# Fitting a minibinder to a collagen-like protein

The starting design is a helical, 94-residue minibinder that rests its first two helices against strands and loops of a collagen-like protein from Streptomycetaceae. Every structure and effect on binding here is a computational prediction, not a measurement.

Target: MAMRGTPARRAAVVGGPLVGVLREVDRRSRSTTRVRGPVAQPVEGREGPPGPQGPPGPPATRTAAAVVETGADGSVRWDFAEAFAAPPVVGALLVTPGGGQLLTATLEEVTAAYAVVRVWRHKGGRSYAADPGQAVHLTATAAS

Starting design: SKELEKIVDDFLDALEAEPADTARQGRFRNKFLDALEDLWDEVENGELSEEDFYNMVMEVAEDLDLYNDNFTPEQREALKEFLEDYEEAYDKEQ

Co-folded model of the target and the binder:
Amino acid sequence: MAMRGTPARRAAVVGGPLVGVLREVDRRSRSTTRVRGPVAQPVEGREGPPGPQGPPGPPATRTAAAVVETGADGSVRWDFAEAFAAPPVVGALLVTPGGGQLLTATLEEVTAAYAVVRVWRHKGGRSYAADPGQAVHLTATAAS
Amino acid sequence: SKELEKIVDDFLDALEAEPADTARQGRFRNKFLDALEDLWDEVENGELSEEDFYNMVMEVAEDLDLYNDNFTPEQREALKEFLEDYEEAYDKEQ
């Protein structure tokens, strides 16, 4: 039995969810990738500016930071400006969109040269890829 | 029906597993997933028949232009297979 009737068209599909998502995407698109924020040089246990004569302190722990937006499948690939010696410790914090969406991030891959984060949207007990344009604040800290 | 619920659940899982190639495709997949979840909630609440669900899903897919570039070829195939499986299972239960 073919179920291809012509039911009364639901305006909500054409007007409601599509319109709402387009406004949200436009808001996120204006949240462009910023110039890399201040790189916090890790604070070693050393006090203030040293005199020039002493031996150097331990190398500062390298850190990197970026704000990157998700692509089509909710993922972010962040290529480090300079590779780390080993895969770094990566942190991610999401900018929550309006409307109370529940978002989470998972770290899918980390190498010395890049990291991949996937952002998930949760609705109805299911997890989907987040909309493209979701801003993610990323940090990478040298593991050793 | 539990068989129809499983077919819907399996399709939603398949769409989650298929990558979108473009930002537009990702947005339209999410619009479609949202619509399906809302429509299936109405079926579970007794506010929409399982037959009307099928017809409305076809309508949503056409309105979102999902048989074209708003879905990937893999997603288009999954949608067609889903509609065929749903209709077949519905017809068997009548």

The binder's acidic D9, D13, D34, E37 and D38 form salt bridges with a basic patch made of the target's R121, K123 and R126. Binder residues E16, L33 and E37 surround target Y128, while A23 and R27 lean on target P132.

Each mutant is compared with the parent sequence, the best design up to that point. Residues belong to the binder unless marked as the target's.

## The loop and its flanking helices

Would skipping A20S with V60S mean missing a better binder? Yes, predicted binding improves. In the loop, A20 rests against target A72, whereas S20 makes a backbone hydrogen bond to target D73. E16 and R29 gain salt bridges to target R118 and D73, respectively, and N30 gains a hydrogen bond to target R121. Position 60, in helix 3, has no lasting contact either way. Neither replacement is tested alone, and both carry forward.

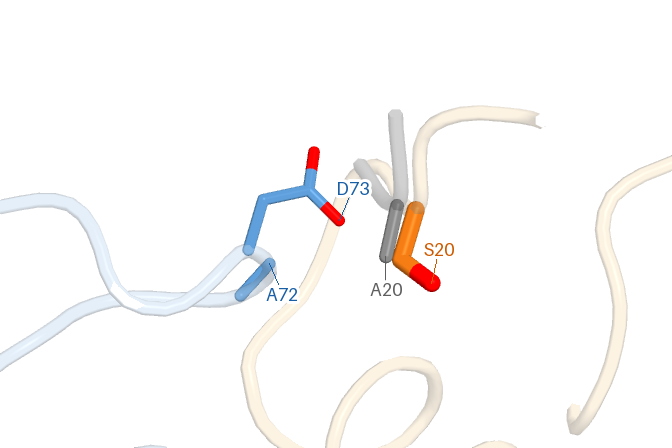
A20S near target A72 and D73, with the old side chain gray, the new one orange and target residues blue. Here and below, any dashes link polar atoms that lie close in one sampled model; the text goes by what most predictions agree on, which may be fewer bonds.

Does T22I with R27K match, exceed or fall short of the parent sequence? Its computed binding falls far short. Loop residue T22 grazes target A72, and R27 in helix 2 lies against target P132. The mutant cannot be placed reliably, so its contacts offer no explanation.

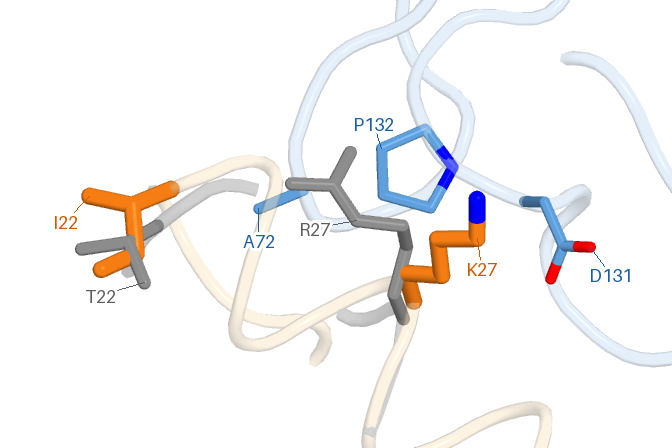
T22I and R27K overlaid on the parent pose, beside target A72, D131 and P132.

Could D13I cost the binder some grip? Yes, the predicted grip loosens. D13 in helix 1 forms a salt bridge with target R126, while isoleucine finds no steady partner and the binder shifts. Losing that charge pair is the likely cause.

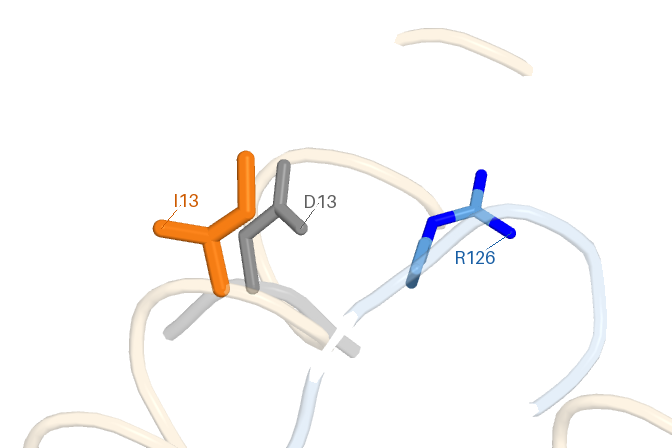
D13I beside target R126.

Would dropping E16A with G26Q mean overlooking an improvement? No, modelled binding declines. A16 still touches target Y128 but lacks the glutamate's bonds to target R118 and A129. In helix 2, Q26 meets target A72 and P132, which glycine only brushes, and hydrogen-bonds to the backbone of target A129 and A130. The binder moves, losing its bonds to target D73. The losses seem to outweigh the gains, though neither replacement is isolated.

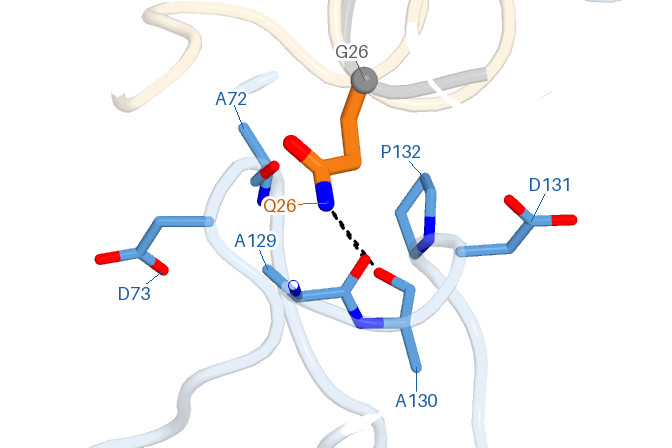
G26Q among target A72, D73 and A129 to P132, with the parent overlaid on the new pose.

Does T22M retain, surpass or trail the binding of the parent sequence? It is predicted to trail by a wide margin. Threonine's light touch on target A72 gives way to a complex with no dependable arrangement. This loop site may not accommodate a longer, nonpolar side chain, which would also fit the mutant containing T22I.

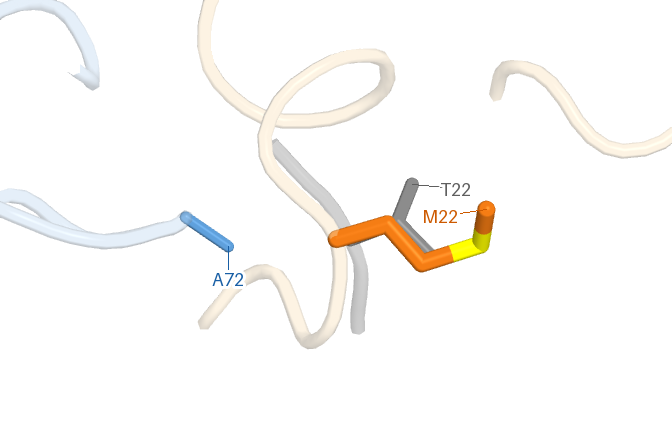
T22M overlaid on the parent pose, near target A72.

Could R27K with R29D weaken the hold on the target? Yes, the computed hold weakens sharply, and no credible pose emerges. In the parent sequence, R27 contacts target P132 and R29 pairs with target D73. Aspartate at 29 would face a like charge, a plausible penalty, although R27K may contribute.

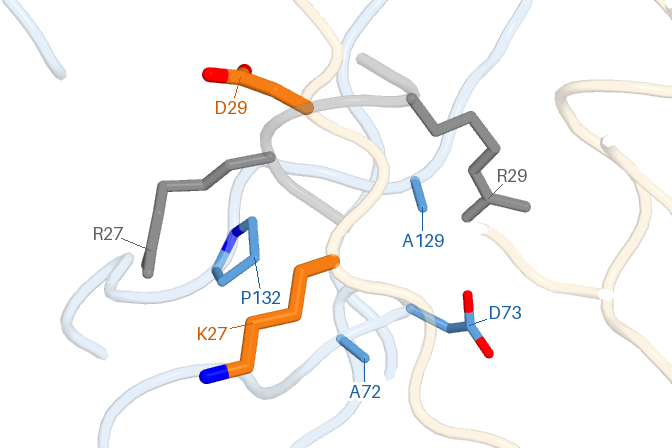
R27K and R29D overlaid on the parent pose, with target A72, D73, A129 and P132.

Would leaving out D21T with R27K sacrifice a better binder? No, expected binding drops. Loop position 21 still skims target A72, and K27 lies against target P132 as arginine does. The pose changes, but these contacts do not explain the decline. Every mutant containing R27K fares worse, yet always alongside another replacement.

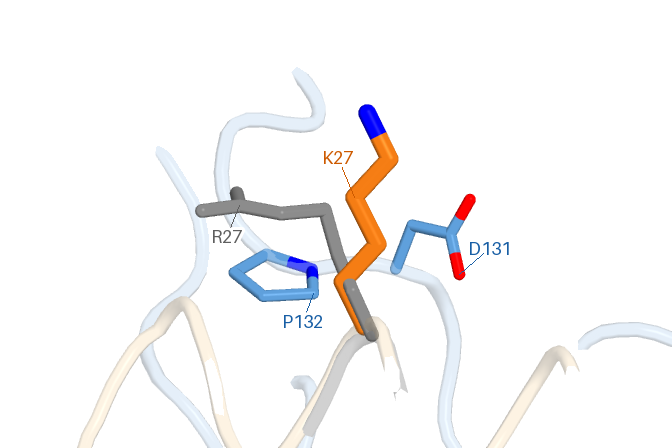
R27K near target D131 and P132, with the parent overlaid on the new pose.

## Helix 2, from the basic patch to the target's proline

Does D34L bind as well as the parent sequence, better or worse? Far worse, by prediction. D34 makes a salt bridge with target R121 and nestles against target K123, whereas the mutant has no trustworthy placement. A negative charge probably matters beside these two basic side chains.

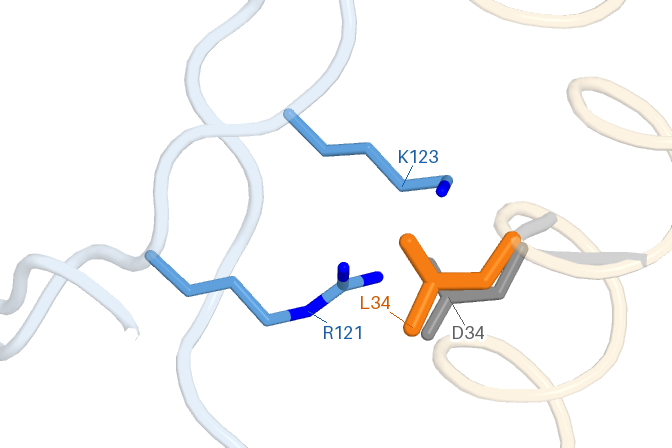
D34L overlaid on the parent pose, beside target R121 and K123.

Could E37I loosen the binder's grip? No, the modelled grip tightens greatly. E37 touches target K123 and Y128 and hydrogen-bonds to the tyrosine. Isoleucine gives up that bond but fits against target K123, R126 and Y128, probably because their hydrocarbon stems and aromatic ring offer a nonpolar surface. As the binder resettles, E16 trades target R118 and A129 for target R126, N30 meets target Y128, and S20 loses its bond to target D73. E37I joins the parent sequence.

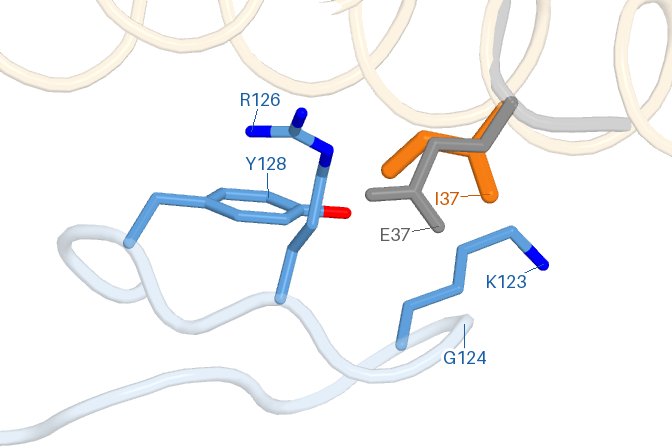
E37I among target K123, G124, R126 and Y128, with the parent overlaid on the new pose.

Would passing over A23D with G26A mean missing a gain? Yes, this mutant is predicted to bind better. The pose adjusts, with D23 keeping alanine's contact with target P132. A26 settles against target A72 and P132, which glycine hardly reaches. Its methyl group may fill a gap and steady the helix, but the gain belongs to the pair, and both carry forward.

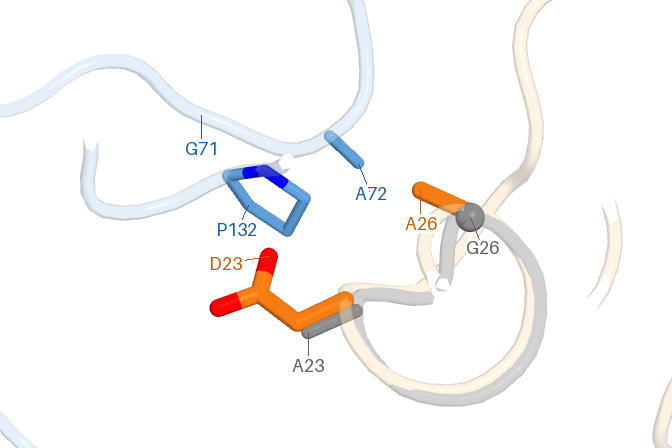
A23D and G26A near target G71, A72 and P132, with the parent overlaid on the new pose.

Does R27I with I37E equal, beat or lag behind the parent sequence? Its computed binding lags far behind. I27 still touches target P132 but lacks arginine's hydrogen bond to that backbone. E37 bonds to target Y128 and swaps packing against target R126 for a salt bridge, while E16 loses its own bridge there. The result fits the earlier preference for isoleucine at 37, though R27I may share the blame.

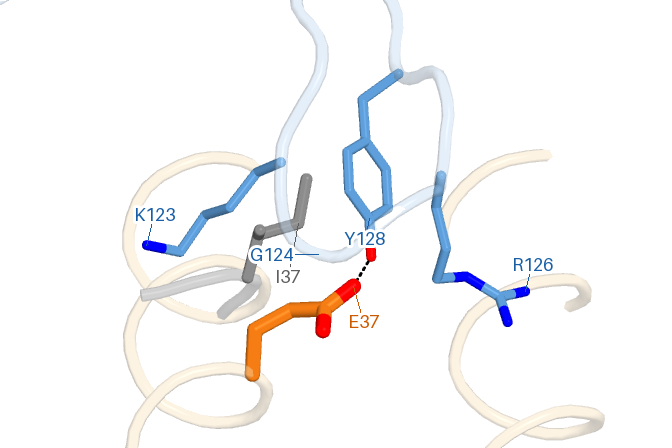
I37E among target K123, G124, R126 and Y128.

## The periphery and the patch around the target's tyrosine

Could E59D cost any grip? No, the predicted grip stays about the same, and the parent sequence stands. Although the pose shifts, neither acid at this helix 3 position keeps contact with the target, which may be why shortening it matters little.

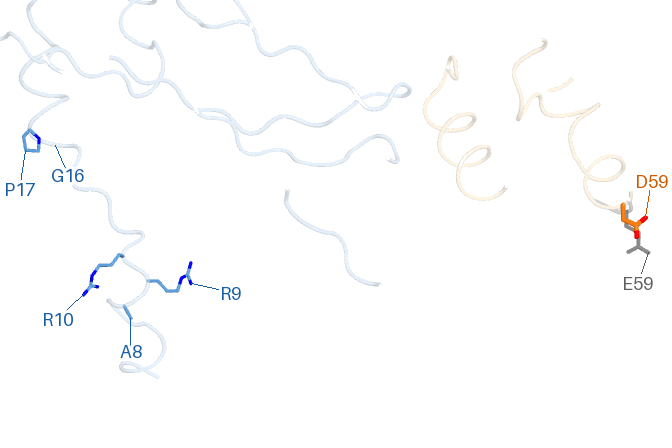
E59D shown with target A8, R9, R10, G16 and P17.

Would discarding D23E with L33D lose a stronger binder? No, modelled binding falls steeply. The binder moves, though position 23 stays against target P132 and position 33 against target Y128. Replacing leucine with a charge beside the aromatic ring is the likelier problem, but D23E cannot be cleared.

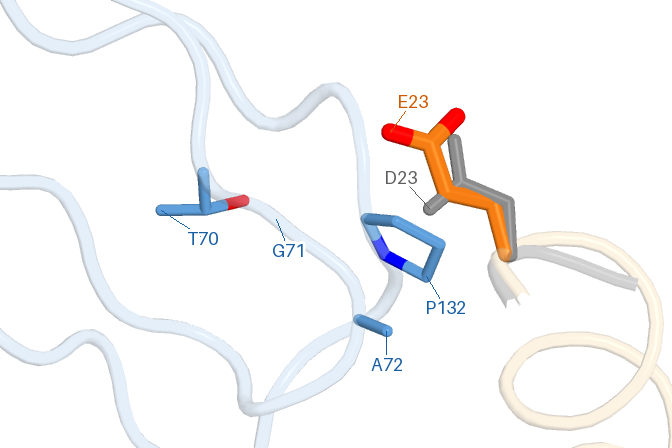
D23E near target T70, G71, A72 and P132.

Does S20L with K31N preserve, raise or lower binding? It lowers predicted binding greatly, leaving no reliable pose. S20 only brushes target A72 from the loop, and K31 in helix 2 has no steady partner, so the contacts leave this loss unexplained.

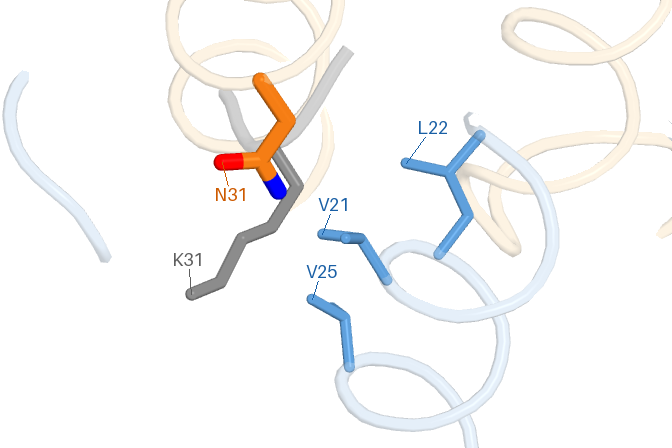
K31N overlaid on the parent pose, with target V21, L22 and V25.

Could I37F weaken the binder's hold? Yes, the expected hold slackens. Isoleucine contacts target K123, R126 and Y128, while phenylalanine, in a shifted pose, contacts target K123 and G124. The ring is probably too bulky for this niche, so nonpolar character alone seems insufficient.

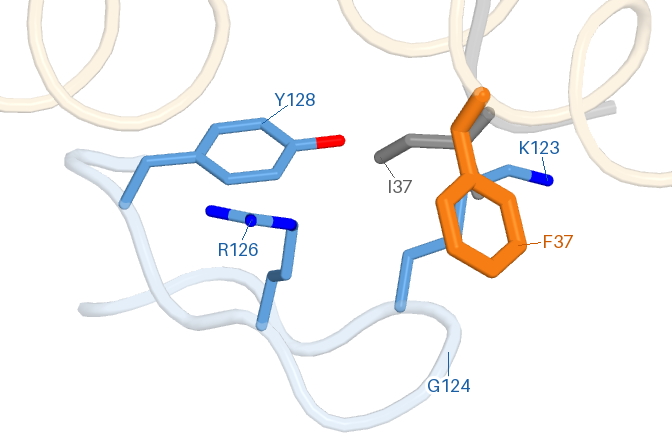
I37F among target K123, G124, R126 and Y128.

Would omitting D9E with S20D mean missing a better binder? No, computed binding is about the same, and neither replacement is kept. E9 in helix 1 preserves the salt bridge to target R126, while D20 loses serine's faint touch on target A72. As the binder shifts, E16 leaves target R126 and Y128. New contacts, from A17 to target D73 and from E51 to target M3, may compensate.

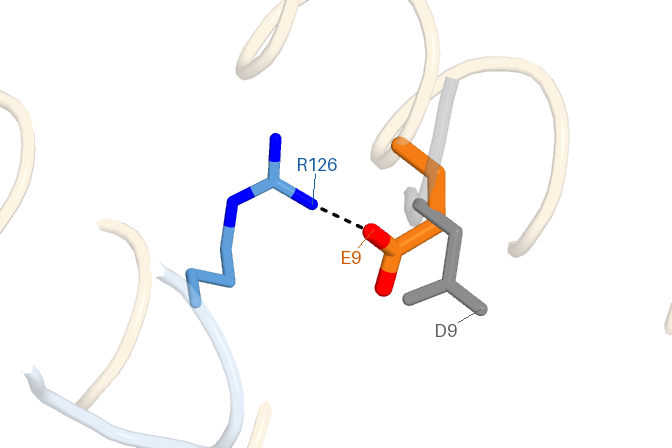
D9E beside target R126.

## The whole interface

The best design carries A20S, A23D, G26A, E37I and V60S. It is predicted to bind far better than the start, through a confidently modelled interface.

Final design: SKELEKIVDDFLDALEAEPSDTDRQARFRNKFLDALIDLWDEVENGELSEEDFYNMVMESAEDLDLYNDNFTPEQREALKEFLEDYEEAYDKEQ

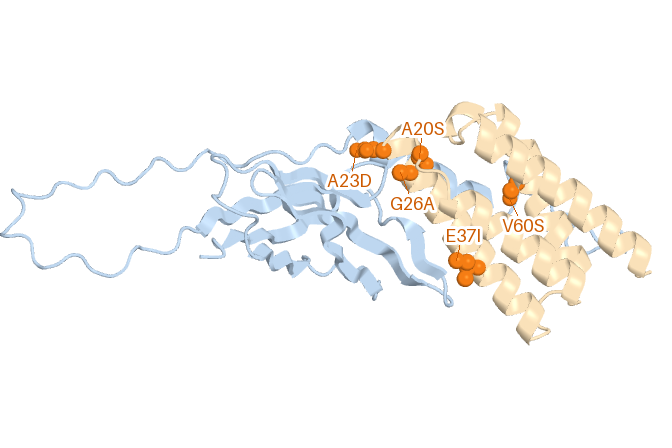
The final complex, with the target pale blue, the binder pale orange and side chains that differ from the start as orange spheres.

The predictions favor acids around a compact nonpolar center. D9, D13 and E16 pair with target R126, D34 with target R121, and D38 with target K123. L33 and I37 cover target Y128, with isoleucine preferred at 37 over glutamate or phenylalanine. Along helix 2, polar N30 hydrogen-bonds to target A129 and D131, and R27 to the backbone of target P132. D23 and the small A26, favored as a pair, rest against that proline.

The predictions argue against nonpolar replacements for D13 or D34, and against methionine at 22. Less certainly, because the evidence comes from paired replacements, they also discourage acids at 29 or 33 and the loss of E16 or R27.